# Editing a minibinder against a Sphingobacterium DUF4298 domain-containing protein

Target sequence: MKERIDNIIKMEDHLNKLQELVTEVEKMREKWAGAQIDFQELISYYNSSVWRDDVEAYDQGTIPSDVRCGVLSEDAIYNLIVEQHSLAIQLIKTAANILDN

Starting minibinder, 90 residues: MIDYDTFIEITLSGKKGELILRLLLKNGKPVGAELVKQPENPSANIAVMFALTGLSSVLFSSAEMAKEFAEELKKDKKVKVRIADAEDAN

Computed backbone of the complex, before any changes:
């Protein structure tokens, strides 16, 4: 009887934690999906002549020093594109694992 | 109506059922996505959401990145990838 009750308590705890995890994952999925328009704008900017012109303006010192220009670094947008692409692949693979389970 | 000429079809199969998605391409560049088949088992719902989110994330990719996306997915034994012309959709 004690072992039955201990196991029920353990399973109830698993259920509650997993229910909360599912809720949080859906919230993060919604946030990520909502950000894709912003991501598109960032990619378009990186691939444009405007980004190159802004980098030149930065190198010439014409951008006020209180303006954050991390977006003009050679790698910042590129690294984000690569990370986003890798994560998209990982989500598909994760879905495959869930279906197999 | 989305104008596309080819698609990358992704099939995920397991105990919880089958999920089939398509990334629609025009001249190799993603222009849309379709959910072709989803599992009836409700326990698969989060897998559907993950897969749709992942697929949606590549809609703004270059043609080169879309090709690499397909090639990386082919490496996973649980994922089947088919590239076909739009007239072969059925």
């Amino acid at each position: 009887m004690k072992e039955r009750i201990d196991n029920i308590i353990k399973m109830e705890d698993h259920l509650n934690k997993l229910q909360e995890l599912v809720t949080e994952v859906e919230k993060m999925r919604e946030k990520w999906a909502g950000a894709q328009i912003d991501f598109q704008e960032l990619i378009s900017y990186y691939n444009s002549s405007v980004w190159r012109d802004d980098v030149e303006a930065y190198d010439q010192g014409t951008i006020p020093s209180d303006v954050r220009c991390g977006v003009l670094s050679e790698d910042a947008i590129y690294n984000l594109i690569v990370e986003q692409h890798s994560l998209a692949i990982q989500l598909i693979k994760t879905a495959a694992n869930i279906l197999d389970n | 109506m989305i104008d596309y000429d080819t698609f990358i079809e992704i099939t995920l199969s397991g105990k919880k059922g089958e999920l089939i998605l398509r990334l629609l391409l025009k001249n190799g560049k993603p222009v849309g996505a379709e959910l072709v088949k989803q599992p009836e088992n409700p326990s698969a719902n989060i897998a559907v959401m993950f897969a749709l989110t992942g697929l949606s994330s590549v809609l703004f990719s270059s043609a080169e990145m879309a090709k690499e996306f397909a090639e990386e997915l082919k490496k996973d034994k649980k994922v089947k990838v088919r590239i076909a012309d739009a007239e072969d959709a059925n």

The site lay across two helical stretches of the target, V22 to I43 and I81 to D100, ending at N101. It offered nonpolar side chains such as W32, L91, I92 and L99 alongside polar ones such as R29, H85 and D100. The binder met it with two helices, two strands and nearby loops.

Each round edited the parent, meaning the best binder so far. All structures and outcomes were computed predictions, judged at the interface, and none was measured.

## Binder helix 1 and the loop between the strands

Round 1 combined K16S, A44Q and F50Y, and predicted binding was impaired. Binder S16 kept the backbone hydrogen bond with target L99 but traded a bond to I98 for one to N101. Q44 leaned on target L99, while Y50 lost the contact that phenylalanine had made with target L91. This round alone could not separate the edits.

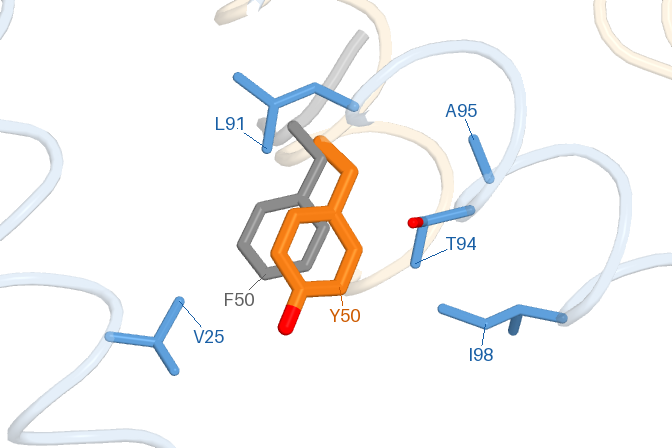
F50Y beside target V25, L91, T94 and I98, with the old side chain gray, the new one orange and target residues blue. Only one of the repeated predictions is pictured each time, with dashes for its possible hydrogen bonds; a bond that most other predictions lack is treated as absent in the text.

Round 2 paired S13P with I46F, and the variant was predicted to match the parent, which was kept. Neither residue at binder position 13 made steady contact. F46 reached beyond target I98 to V22 and V25, but binder K16 and F50 lost their links to I98, perhaps cancelling the gain.

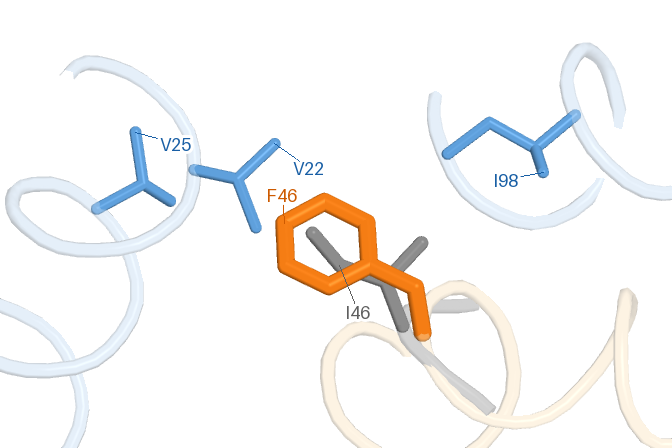
I46F with target V22, V25 and I98.

For S13P with F50L in round 3, binding was expected to hold, and the parent stayed. The smaller leucine only grazed target V25, L91, T94 and I98, where the ring had rested. An aromatic side chain therefore seemed dispensable here.

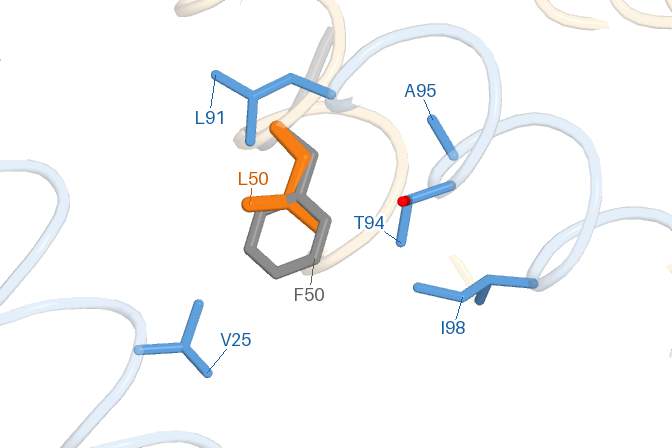
F50L among target V25, L91, T94, A95 and I98.

Round 4 tried F50I alone, and the variant was predicted to associate as readily as the parent. Isoleucine retained target L91 and T94 and gave up V25 and I98, again suggesting that a smaller nonpolar group sufficed. The edit was not carried forward.

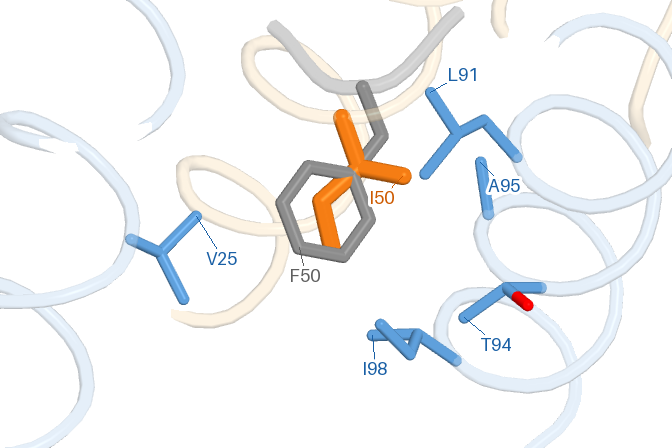
F50I near target V25, L91, T94 and I98.

Under G14T in round 5, predicted binding was severely impaired. Threonine rested against target L99, which glycine had only brushed, but binder K15 and K16 lost their backbone hydrogen bonds with L99, and K16 its bond to target I98. Glycine can adopt backbone angles that are difficult for other residues, and the loop probably relied on that freedom.

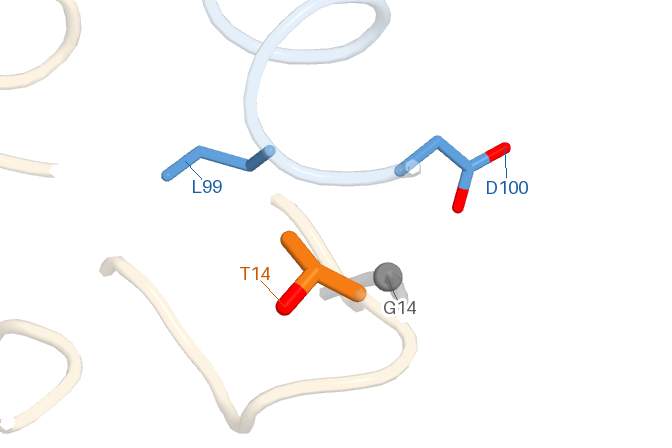
G14T beside target L99 and D100.

Round 6 made F50Y alone, and the parent remained the better predicted binder. Tyrosine exchanged target V25 for A95, while binder L12 lost target L99, M49 shifted from target R29 to V25, and K16 lost its bond to target I98. Since leucine and isoleucine had been tolerated, the likely problem was fitting an extra polar hydroxyl into a mostly nonpolar patch.

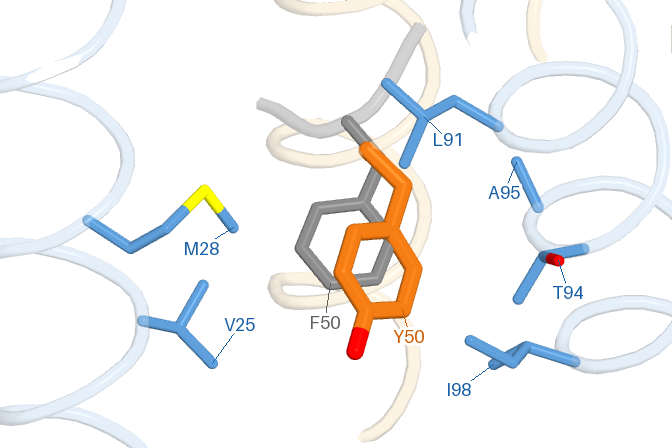
F50Y with target V25, M28, L91, T94, A95 and I98.

## The target surface from I92 to D100

For I10Y with L55Y in round 7, binding was expected to fall. Binder position 10 lost its faint touch on target I92, while Y55 settled against that residue. Other contacts appeared at target A88, K93 and A96, so the contacts did not explain the decline.

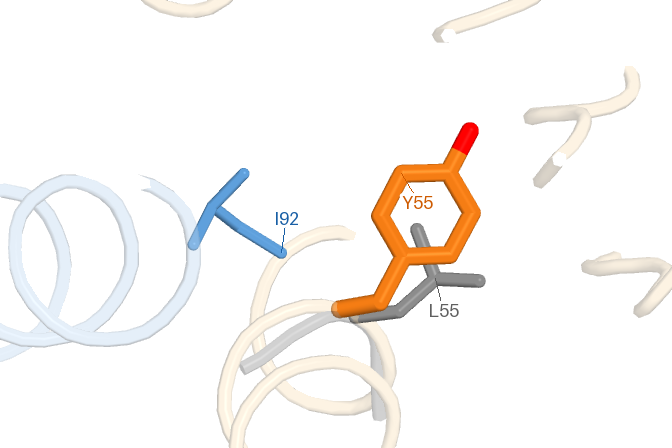
L55Y next to target I92.

Round 8 combined L12I, G14Y and L19M, and the variant was predicted to associate less readily than the parent. Binder L12 had covered target I92, A95, A96 and L99, whereas I12 kept only A96. M19 still met target L99. Y14 lay against target L99 and D100, but the loop hydrogen bonds lost in round 5 vanished again. That fitted a need for glycine, although L12I may also have contributed.

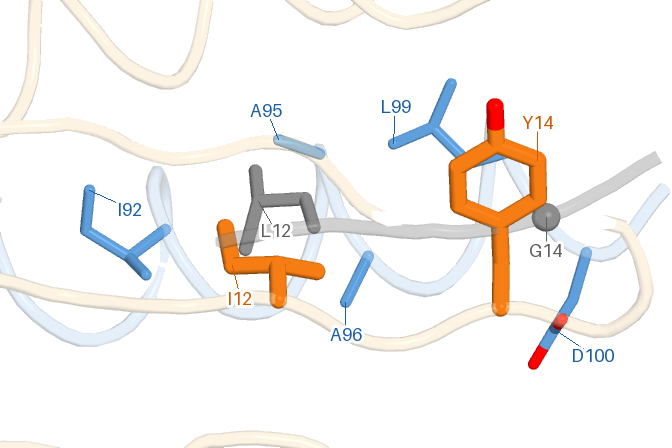
L12I and G14Y along target I92, A95, A96, L99 and D100.

## The binder helices across the site

Under S13P, F60V and F69M in round 9, predicted binding improved, and this variant became the parent. V60 kept target Q40 and exchanged Q36 for I43, a plausible nonpolar partner for valine. M69 kept target I89 but released H85 and I92, which binder V58 and L55 respectively picked up. P13 made no steady contact. Replacing the bulky rings may have let the helices settle differently, but no single edit could be credited.

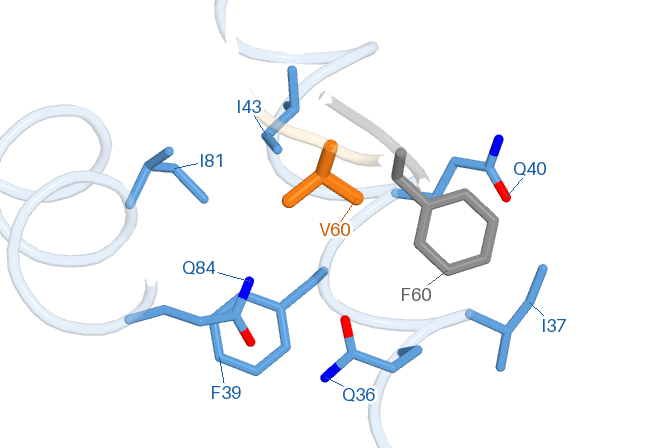
F60V among target Q36, F39, Q40, I43 and I81.

Round 10 paired L12I with T53M, and the new parent remained the better predicted binder. I12 lost target A95. M53 gained a backbone hydrogen bond to target W32, but gave up contact with A33 and threonine's hydrogen bond to R29. Methionine has no hydroxyl to offer an arginine, though either edit could have caused the decline.

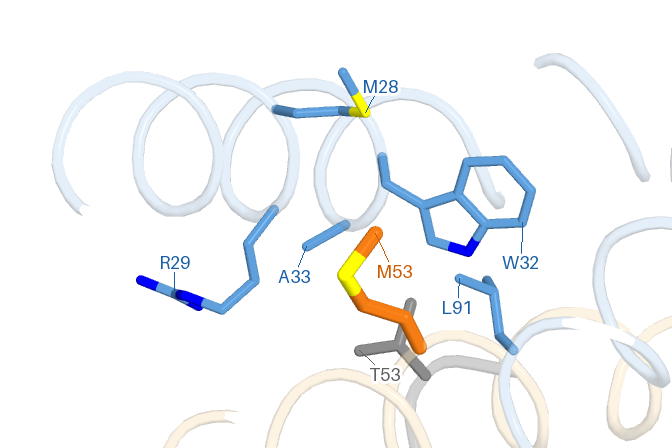
T53M beside target R29, W32, A33 and L91.

For F50Q with A51Q in round 11, binding was expected to fall sharply. In the parent, F50 had met target V25, R29, L91, T94 and I98, and A51 had skimmed target I92 and A95. The variant could not be placed reliably, so its contacts were unknown. Polar amides probably suited this largely nonpolar surface poorly, and position 51 may have lacked room.

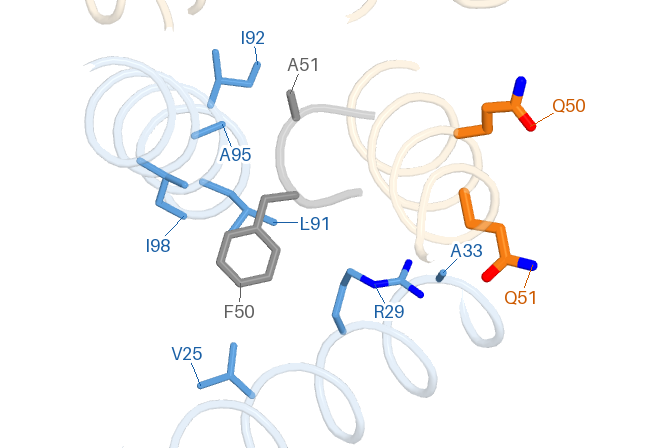
F50Q and A51Q laid onto the parent's pose, near target V25, R29, L91, I92, A95 and I98.

Round 12 tried G54A alone, and the variant was predicted to associate more readily than the parent, which it replaced. Glycine had scarcely reached target A88, L91 and I92, whereas alanine nestled against W32 and A88. The methyl group probably filled a small gap, and alanine also favors a helix more than glycine does. The gain came despite binder K16 and F50 losing some contacts.

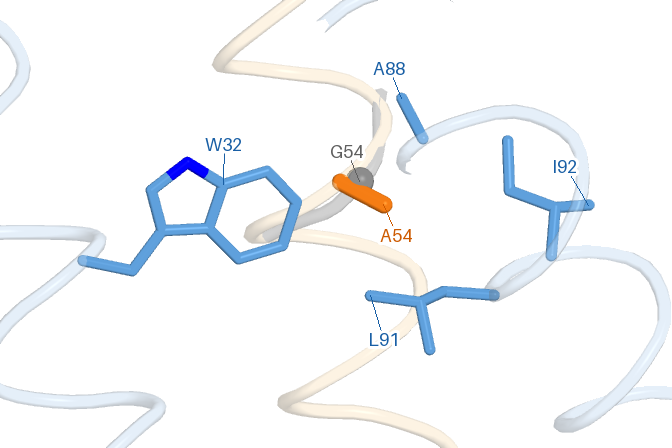
G54A with target W32, A88, L91 and I92.

Under L19Y and F50L in round 13, predicted binding improved, and both edits were carried forward. Y19 stayed on target L99, and L50 kept target R29 while exchanging V25 for L91. The loop contacts shifted too: binder P13 reached target A96 and D100, and K15 met target N101, giving up D100 and its backbone bond with L99. F50L had appeared neutral in round 3, but on another parent and with another edit, so the gain could not be assigned to L19Y alone.

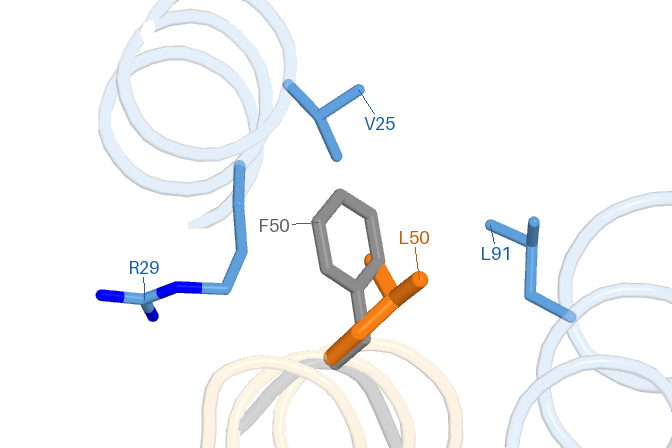
F50L beside target V25, R29 and L91.

## Around target Q84 and H85

Round 14 made S61K, and the parent remained the better predicted binder. Like serine, lysine touched target H85 and hydrogen-bonded to it. However, binder S57 lost target W32 and Q84, including the backbone hydrogen bond, and new contacts from binder A51 and M69 did not compensate. The long, charged side chain may have displaced this end of helix 1.

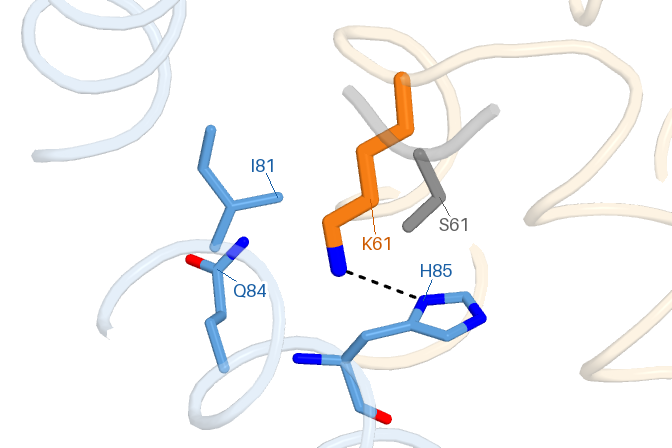
S61K near target I81, Q84 and H85.

For I10L, I46K and S61R in round 15, binding was expected to fall. L10 sat more firmly on target I92, while K46 kept target E26 but lost V25. R61 left target H85 for I81, and binder S57 again lost its bond to target Q84. This agreed with a preference for a short residue at position 61, without isolating it.

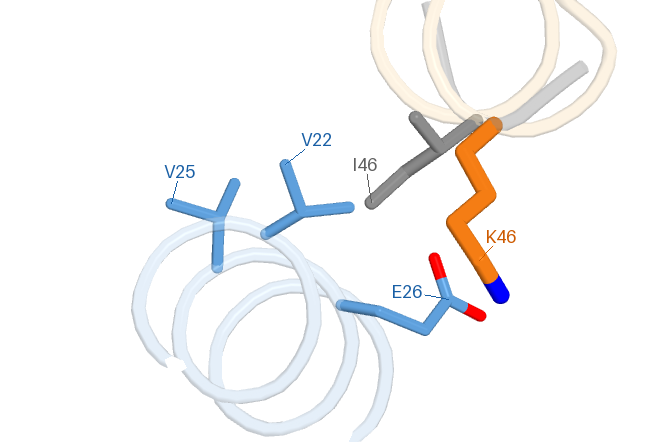
I46K with target V22, V25 and E26.

Round 16 paired S57P with L73F, and the variant was predicted to associate far less readily than the parent. F73 added target I89 to I92 and K93, but P57 had no steady contact where serine had engaged target W32 and Q84. Neighboring contacts rearranged, and binder S61 lost its bond to target H85. Proline lacks a backbone amide hydrogen and may have distorted the helix, although it was not tested alone.

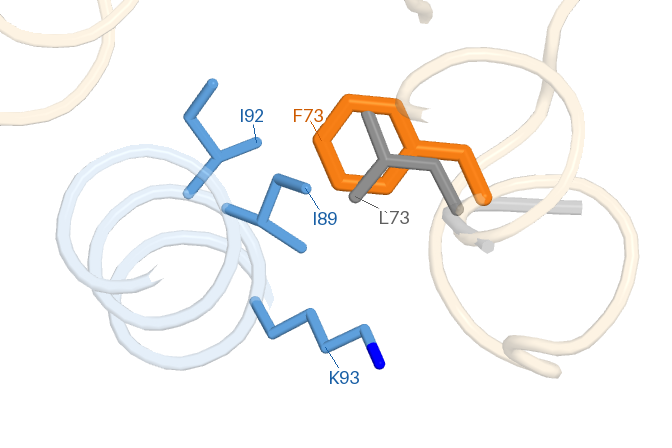
L73F beside target I89, I92 and K93.

Under S57N and V79G in round 17, predicted binding was severely impaired. N57 retained target W32 and the backbone bond to Q84 but no longer lay against Q84, and binder V58 lost target H85. G79 lost valine's light touch on target A96. These modest changes did not fully explain so large a drop, and crowding at position 57 or a looser loop at 79 were both possible.

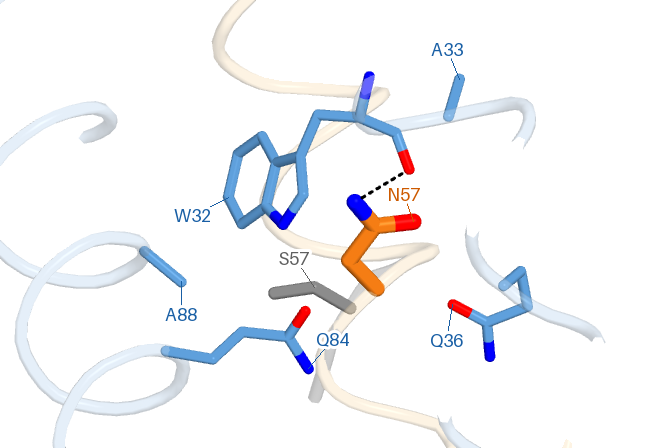
S57N among target W32, A33, Q36, Q84 and A88.

## The whole interface

The best design came from round 13 and carried S13P, L19Y, F50L, G54A, F60V and F69M. It was predicted to bind far better than the starting design, with a confidently modelled interface.

Final sequence: MIDYDTFIEITLPGKKGEYILRLLLKNGKPVGAELVKQPENPSANIAVMLALTALSSVLVSSAEMAKEMAEELKKDKKVKVRIADAEDAN

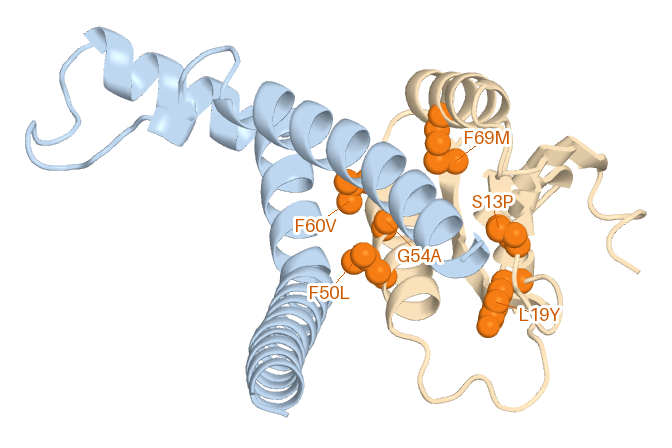
The final complex, with the target pale blue, the binder pale orange and side chains that differ from the start as orange spheres.

The predictions favored compact side chains along binder helix 1. Alanine at 54, against target W32, A88 and I92, was the only gain traced to a single edit. Position 50 suited leucine, isoleucine or phenylalanine near target L91. Small hydroxyl-bearing residues were favored at binder 53, 57 and 61, facing target R29, Q84 and H85 respectively, though only 61 was tested alone.

Around this center, the favored design placed binder V60 on target F39, I43 and I81, and binder M65, M69 and L73 along the target helix from I81 to K93. Binder L12, Y19 and A47 surrounded target L99, with glycine retained at 14, and the unedited K78 formed a salt bridge with target D100.

The predictions argued against replacing binder G14, adding polar groups at 50, or putting long basic residues at 61. Combined edits also cast doubt on isoleucine at 12, glutamine at 51, and proline or asparagine at 57. Overall, they favored closely fitting nonpolar side chains that left the neighboring short polar residues in contact with the target.